Minibinder design against a YbaB/EbfC family protein

The target is a YbaB/EbfC DNA-binding family protein from Schaalia georgiae.

Target sequence: MGTLDDYLQQARDDVLHAQSQAQEVAQYSQRLKRIRQTAIDPTRSVAVTVDASGALLGIETRLAPPAVLAAIVQTYQAARKRANFLLIDEARKSFGDDSRIVRRLEDDLETVDPSRDHRPFQADRYRAERERRRAERESYGY

Starting binder: SLEKLKKQAKEINILIEQIDQIKETLDFLIPDSDGLPRVIRILEDMKDDLQKQKKRLQKVLKKVEAEIKALQ

Predicted starting complex, target first:
Amino acid sequence: MGTLDDYLQQARDDVLHAQSQAQEVAQYSQRLKRIRQTAIDPTRSVAVTVDASGALLGIETRLAPPAVLAAIVQTYQAARKRANFLLIDEARKSFGDDSRIVRRLEDDLETVDPSRDHRPFQADRYRAERERRRAERESYGY
Amino acid sequence: SLEKLKKQAKEINILIEQIDQIKETLDFLIPDSDGLPRVIRILEDMKDDLQKQKKRLQKVLKKVEAEIKALQ
Repeated sequence: MGTLDDYLQQARDDVLHAQSQAQEVAQYSQRLKRIRQTAIDPTRSVAVTVDASGALLGIETRLAPPAVLAAIVQTYQAARKRANFLLIDEARKSFGDDSRIVRRLEDDLETVDPSRDHRPFQADRYRAERERRRAERESYGY
Repeated sequence: SLEKLKKQAKEINILIEQIDQIKETLDFLIPDSDGLPRVIRILEDMKDDLQKQKKRLQKVLKKVEAEIKALQ
């Protein structure tokens, strides 16, 4: 028997364990993809549903029309995807386009290029418009 | 003995084939796990460990084959 036989027995056991782990990870991944969870605020006025990645799937409430709720969900998703695009862009600058870190992020995250999103909310533009409207009211006599 | 060494070389080749099969399975699971970064990390770590084990088995195989040749 000797040391090589002991090494090969350990290698066989490790390979069997890896095969079992691969099957378990595949099953775990499938179960994670099916996760949907809904939370309700303490007053039971708003229900929010998310998936395992934290994506906002829906909002239910009587406090706003369904069209407004759909717009909030869509806008949240767009903002999150735009942030993910910038996160990956910063990783490319830090680690290089061919790094394992960048490839992993690109596989993990949904993105939308902010330069191609023609309807982004821009806080500075929104704030400037509010300031203009206020100034206009004041000059008119309010 | 020569026959024991030949048996051990055959076993090493079988283990290398099994590692390659597991790595192929993991490669199919990685795109299937889009949006689940912790699952992808587990799969990549498993691939890296298997590759290291394959390299060790390949080194052992070369030594066993050299011993077989020396006895023939």

Every structure here is modelled, and every effect on binding is a computed judgement of that modelled interface, not a measurement.

The first trial is Glu11Asp + Leu15Ala + Leu43Phe. In the starting binder, Glu11 forms a salt bridge with target Arg12, Leu15 lies against the same arginine, and Leu43 touches target Val25. The variant is a far poorer predicted binder, with no reliable placement on the target. Shortening two side chains may weaken the hold on Arg12, or phenylalanine may crowd Val25, but the effects cannot be separated. The starting design remains the incumbent, the best so far.

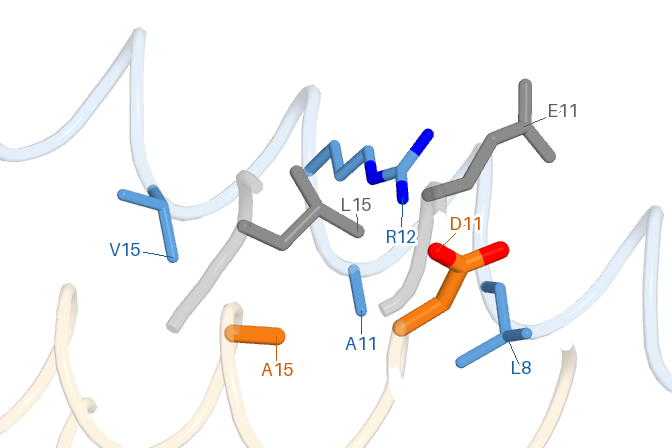
Leu15Ala and Glu11Asp near target Leu8, Ala11, Arg12 and Val15, with old side chains gray, new ones orange and target residues blue. Only one of the repeated predictions is pictured each time, with dashes for its possible hydrogen bonds; the text goes by what most predictions agree on, which may be fewer bonds.

Next comes Arg38Pro, at a second-helix position with no stable target contact. Predicted binding is essentially unchanged, and the swap is not kept. Proline finds no steady partner either, though nearby contacts rearrange. It is probably tolerated because a helix's first turn does not need the backbone NH that proline lacks.

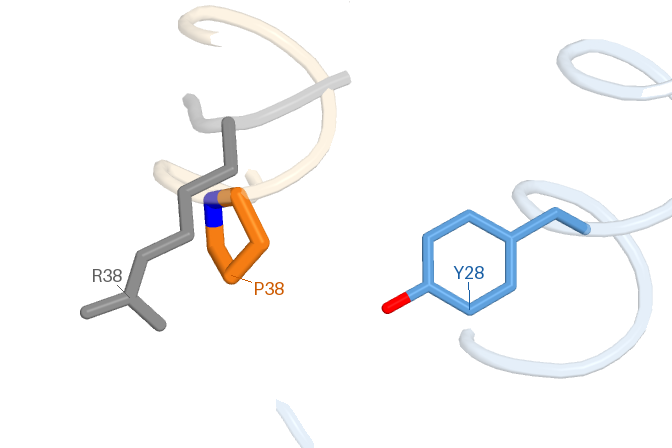
Arg38Pro with target Tyr28.

The third trial pairs Ile22Gln + Pro37Lys. Ile22 rests on target Ala18 and Gln19, and Pro37 on target Asp108. The pair ranks much lower, and no dependable complex emerges. Putting a polar amide on the binder's hydrophobic face is a plausible cause, although the lysine could contribute.

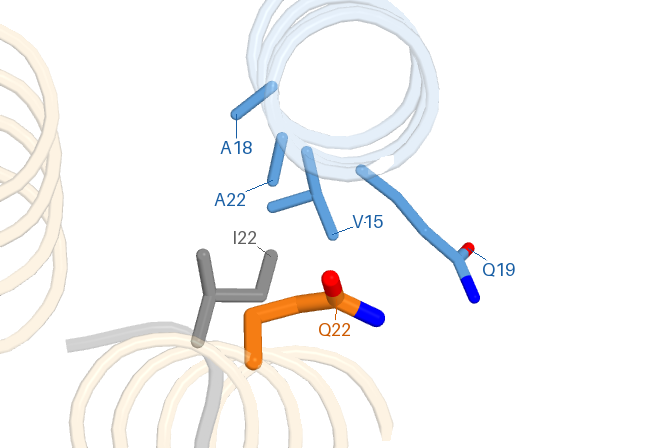
Ile22Gln with target Val15, Ala18, Gln19 and Ala22.

In Lys4Leu + Asp32Phe + Leu36Phe, the original lysine pairs with target Asp5, the aspartate makes a backbone hydrogen bond to target Lys33, and the loop leucine touches target Ser29, Leu32 and Lys33. This combination is computed to be unfavorable. The Asp5 salt bridge disappears, binder Phe32 meets target Lys33 and Asp108, and Phe36 sits against target Leu32, Ala52 and Ser53. Binder Pro37 and Arg41 lose their contacts, so the added rings may displace this region.

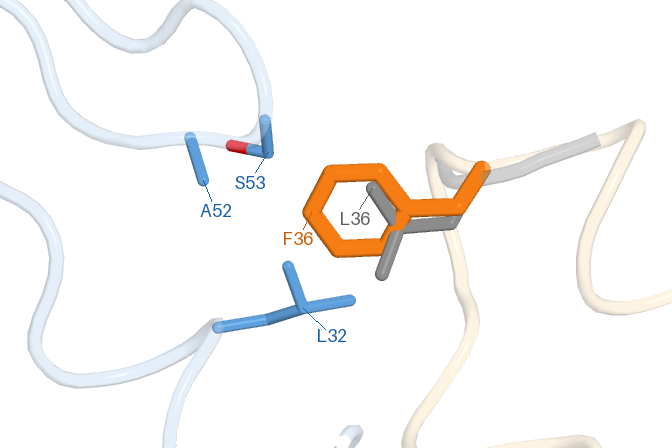
Leu36Phe with target Leu32, Ala52 and Ser53, the old binder overlaid on the new pose.

Leu15Gln + Pro37Asn replaces the residues lying against target Arg12 and Asp108, respectively. It is predicted to bind far worse, and its position on the target is uncertain. Glutamine may cover the hydrocarbon stem of Arg12 less well than leucine, but the asparagine's share is unknown.

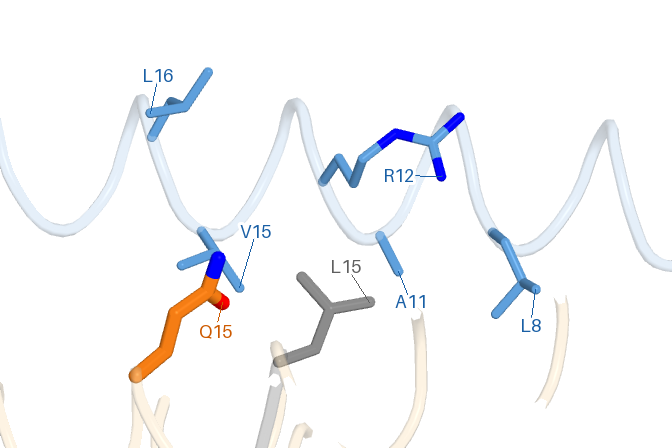
Leu15Gln with target Leu8, Ala11, Arg12, Val15 and Leu16, the variant overlaid on the earlier design's pose.

Asp48Glu lengthens a binder acid that has no consistent partner. The ranking hardly moves. Glu48 reaches target Arg100 for a salt bridge, while binder Arg41 stops leaning on target Arg104. An exposed ion pair may gain little over solvation by water.

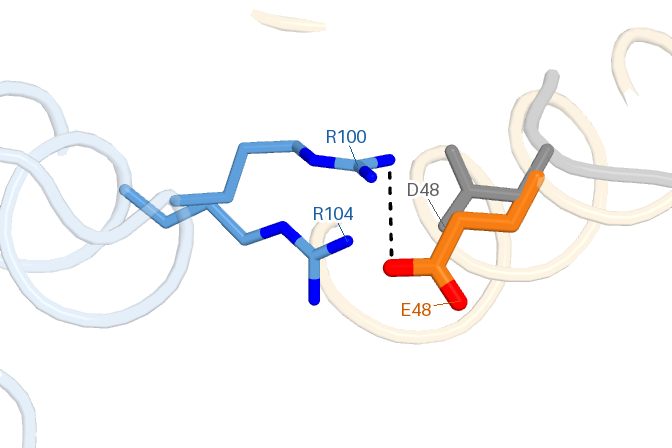
Asp48Glu with target Arg100 and Arg104.

The seventh trial is Gln8Arg + Gln53Lys. Gln8 touches target Leu4 and Leu8 and hydrogen-bonds to Asp5, while Gln53 only grazes target Ala11, Asp14 and Val15. The result is computed to be about neutral. Arg8 keeps the leucine contacts and forms a salt bridge with Asp5, and Lys53 forms one with Asp14. Added charge pairs again seem to buy little, and the starting design stays.

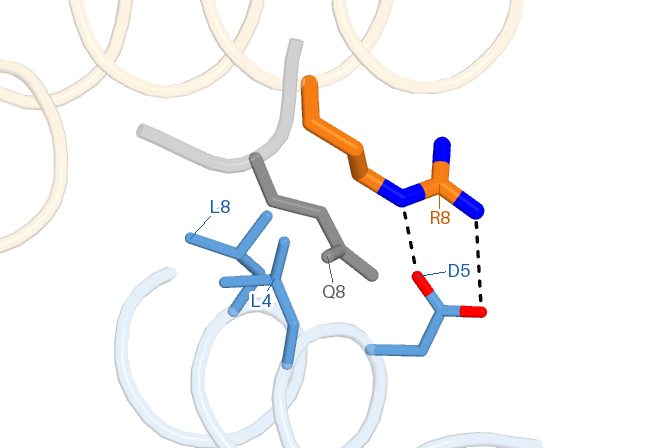
Gln8Arg with target Leu4, Asp5 and Leu8.

Then comes Lys23Leu + Asp34Lys + Glu44Asn. Lys23 and Glu44 have no lasting target contacts, and Asp34, in the binder's loop, just brushes target Asp107. The trio is predicted to boost binding and becomes the incumbent. Lys34 hydrogen-bonds to the backbone of target Glu106, Asp107 and Leu109 and lies against Leu109 and Glu110. Asn44 touches target Arg104 and hydrogen-bonds to Asp107, binder Gly35 bonds backbone to backbone with target Asp108, and Leu23 stays unengaged. Replacing acids with hydrogen-bond donors probably suits this acidic stretch, though no single swap can be credited.

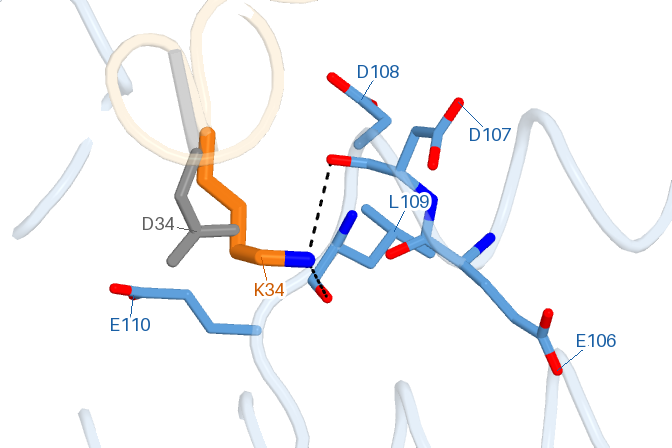
Asp34Lys with target Glu106, Asp107, Asp108, Leu109 and Glu110.

On this new background, the next trial is Asp48Glu + Arg56Trp. Asp48 now pairs with target Arg100 and Arg104, and Arg56 skims target Tyr7. The variant ranks level with the incumbent and is set aside. Glu48 keeps the same salt bridges. Trp56 settles on Tyr7 as binder Leu57 loses it, which looks like one contact traded for another.

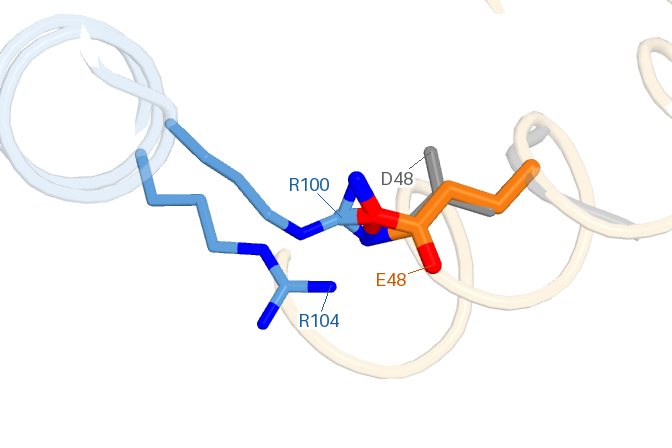
Asp48Glu beside target Arg100 and Arg104.

The tenth trial combines Leu15Glu + Leu36Thr + Asp48Gln. Leu15 covers target Ala11, Arg12 and Val15, Leu36 touches target Leu32 and Ala52, and Asp48 holds the arginine salt bridges. Together they are predicted to diminish binding sharply. Glu15 retains only Arg12, with no salt bridge despite the opposite charges, Thr36 retains only Leu32, and Gln48 has no regular partner. Lost hydrophobic cover and lost charge pairing could both matter.

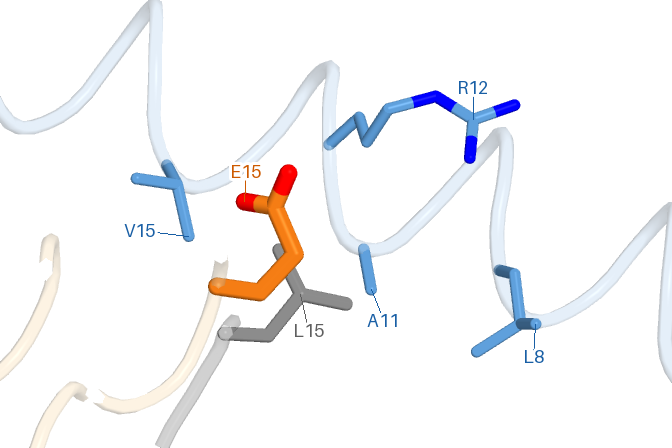
Leu15Glu with target Leu8, Ala11, Arg12 and Val15.

Pro37Arg changes a residue that now makes only glancing contact with target Asp108. It is a better predicted binder and takes over as the incumbent. Arg37 lies against Asp108, without a salt bridge, and binder Asn44 gains a backbone hydrogen bond to target Arg104, while Lys34 loses its bond to Asp107. Closer contact with Asp108 may explain the gain. It also suggests that Ile22Gln was the larger problem in the earlier trial with lysine here.

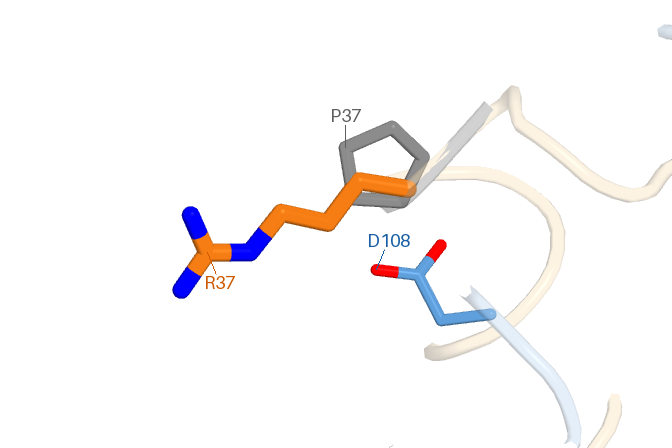
Pro37Arg with target Asp108.

Arg37Ser + Arg38Pro follows, replacing the arginine on target Asp108 and its unengaged neighbor. This pair ranks higher and is carried forward. Ser37 hydrogen-bonds to Asp108, Pro38 lightly touches target Tyr28, and binder Lys34 recovers its bond to the target's Asp107 backbone. Serine followed by proline is a classic helix start and may steady the loop. Arg38Pro alone was neutral on the starting design, so serine or the pairing is the likelier source.

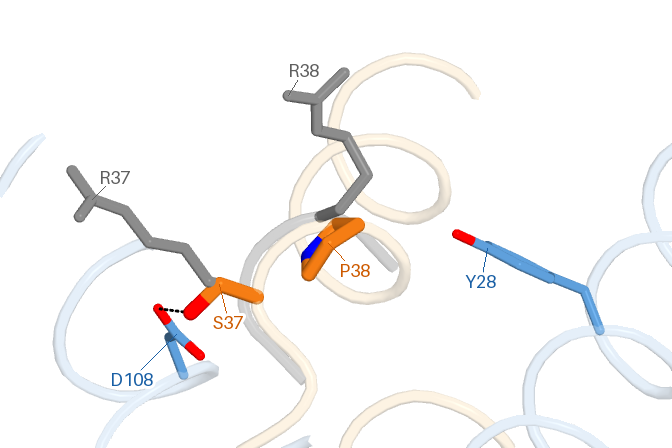
Arg37Ser and Arg38Pro with target Tyr28 and Asp108.

The next trial is Gln8Arg + Asp32Ala + Met46Tyr. Gln8 contacts target Leu4, Asp5 and Leu8, Asp32 holds target Lys33 by a backbone hydrogen bond and a salt bridge, and Met46 lies on target Gln21 and Ala22. The set is computed to be strongly unfavorable. Arg8 pairs with Asp5 in place of binder Lys4, Ala32 keeps only the backbone bond, and Tyr46 hydrogen-bonds to Gln21 and trades Ala22 for Val25. Since Gln8Arg appeared in a neutral trial, the missing acid and the bulky ring are the stronger suspects.

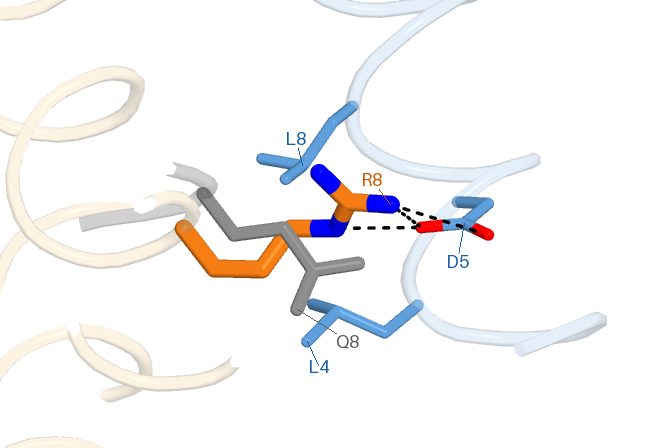
Gln8Arg beside target Leu4, Asp5 and Leu8.

Lys4Arg + Leu15Arg alters the partner of target Asp5 and the leucine covering target Ala11, Arg12 and Val15. Predicted binding stays about the same, and the incumbent stands. Arg4 keeps the salt bridge and adds target Met1. Arg15 lies against target Arg12 despite their like charges, and binder Glu11 loses that residue. The contacts do not explain this tolerance well, though arginine's long stem may partly replace leucine in a way alanine, glutamine and glutamate cannot.

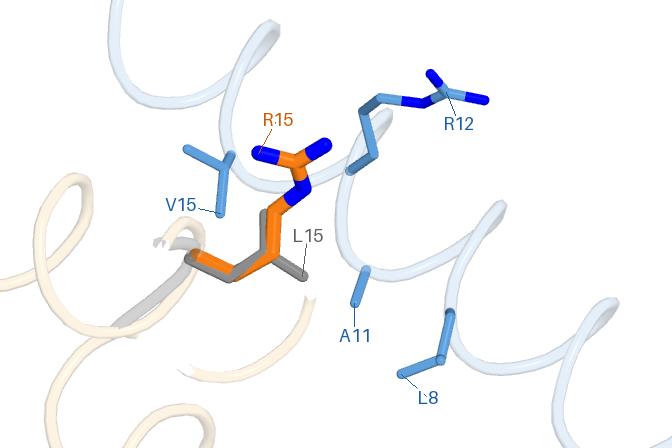
Leu15Arg with target Leu8, Ala11, Arg12 and Val15.

In Ile22Met + Ile30Val + Leu36Ala, Ile22 starts on target Ala18 and Gln19, Ile30 on target Asp107, and Leu36 among target Leu32, Lys33, Ala52 and Ser53. The variant is predicted to bind much worse. Met22 preserves its contacts, but Val30 no longer reaches the target and Ala36 scarcely meets Leu32. The two shortened side chains probably leave gaps around the loop.

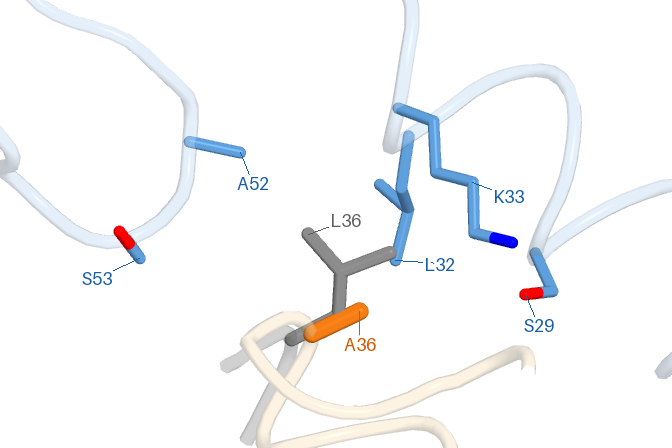
Leu36Ala with target Ser29, Leu32, Lys33, Ala52 and Ser53.

Leu26Lys replaces a binder residue now in only faint contact with target Ala22. It ranks far lower. Lys26 finds no stable partner, the binder shifts, and its Leu29, Ile30 and Asp32 lose interactions with target Ala26, Asp107 and Lys33, respectively. The leucine probably supports the hydrophobic packing of the binder's helices, where a charge would be costly.

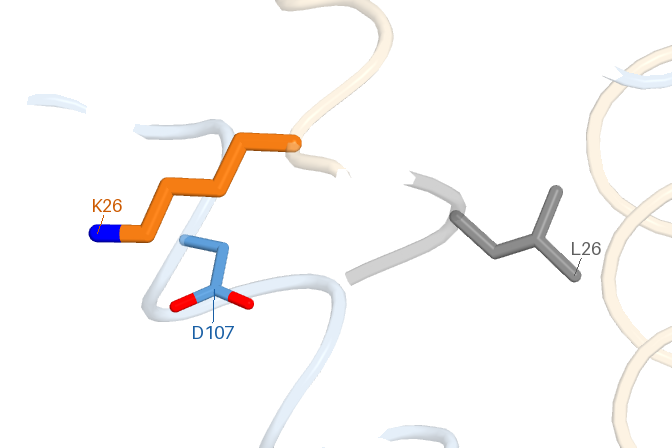
Leu26Lys with target Asp107, the old binder overlaid on the new pose.

Ser37Tyr changes the serine hydrogen-bonded to target Asp108. The swap is predicted to diminish binding. Tyr37 touches Asp108 without that bond, and binder Lys34 and Asn44 lose backbone hydrogen bonds to target Asp107 and Arg104, respectively. Arginine was accommodated here, so the rigid ring and the loss of serine's bond seem likelier causes than size alone.

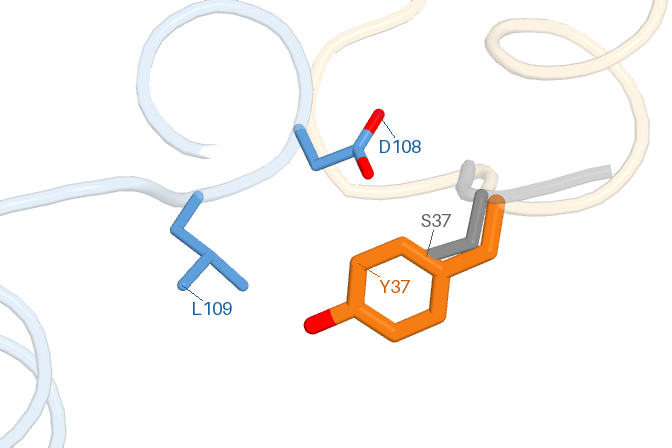
Ser37Tyr with target Asp108 and Leu109.

The best design overall comes from the twelfth trial and carries Lys23Leu + Asp34Lys + Pro37Ser + Arg38Pro + Glu44Asn. It is a far better predicted binder than the start, with a confidently modelled interface.

Final binder: SLEKLKKQAKEINILIEQIDQILETLDFLIPDSKGLSPVIRILNDMKDDLQKQKKRLQKVLKKVEAEIKALQ

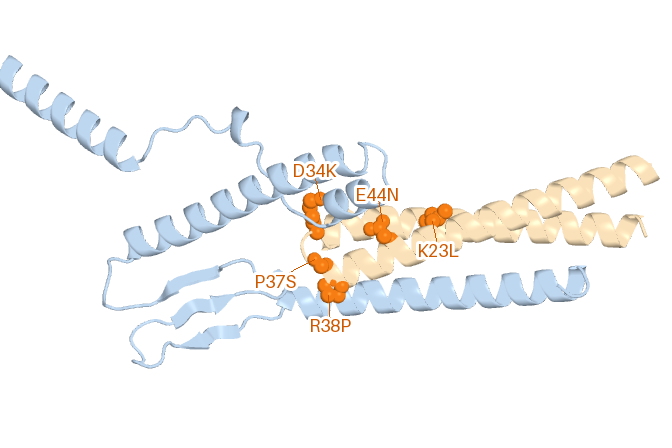
The final complex, with the target pale blue, the binder pale orange and side chains that differ from the start as orange spheres.

The predictions favor a hydrophobic binder face along the target helix from Leu4 to Ser29, including Leu15, Ile22, Leu43 and Met46, with Leu26 in support. Arginine appears tolerable at binder position 15. They also favor keeping Ile30 against target Asp107 and Leu36 against target Leu32, Ala52 and Ser53. The gains cluster around the acidic target stretch from Glu106 to Glu110, which seems to suit donors such as binder Lys34, Ser37 and Asn44, with Pro38 starting the helix. Worth retaining are a base at binder position 4 for target Asp5, an acid at 32 for Lys33, and either acid at 48 for Arg100 and Arg104, although extra salt bridges bring no clear predicted benefit.

The predictions disfavor lysine at binder position 26 and tyrosine at 37. Less certainly, since these swaps come in groups, they argue against alanine, glutamine or glutamate at 15, glutamine at 22, shrinking 30 or 36, and aromatic rings at 32, 36, 43 or 46.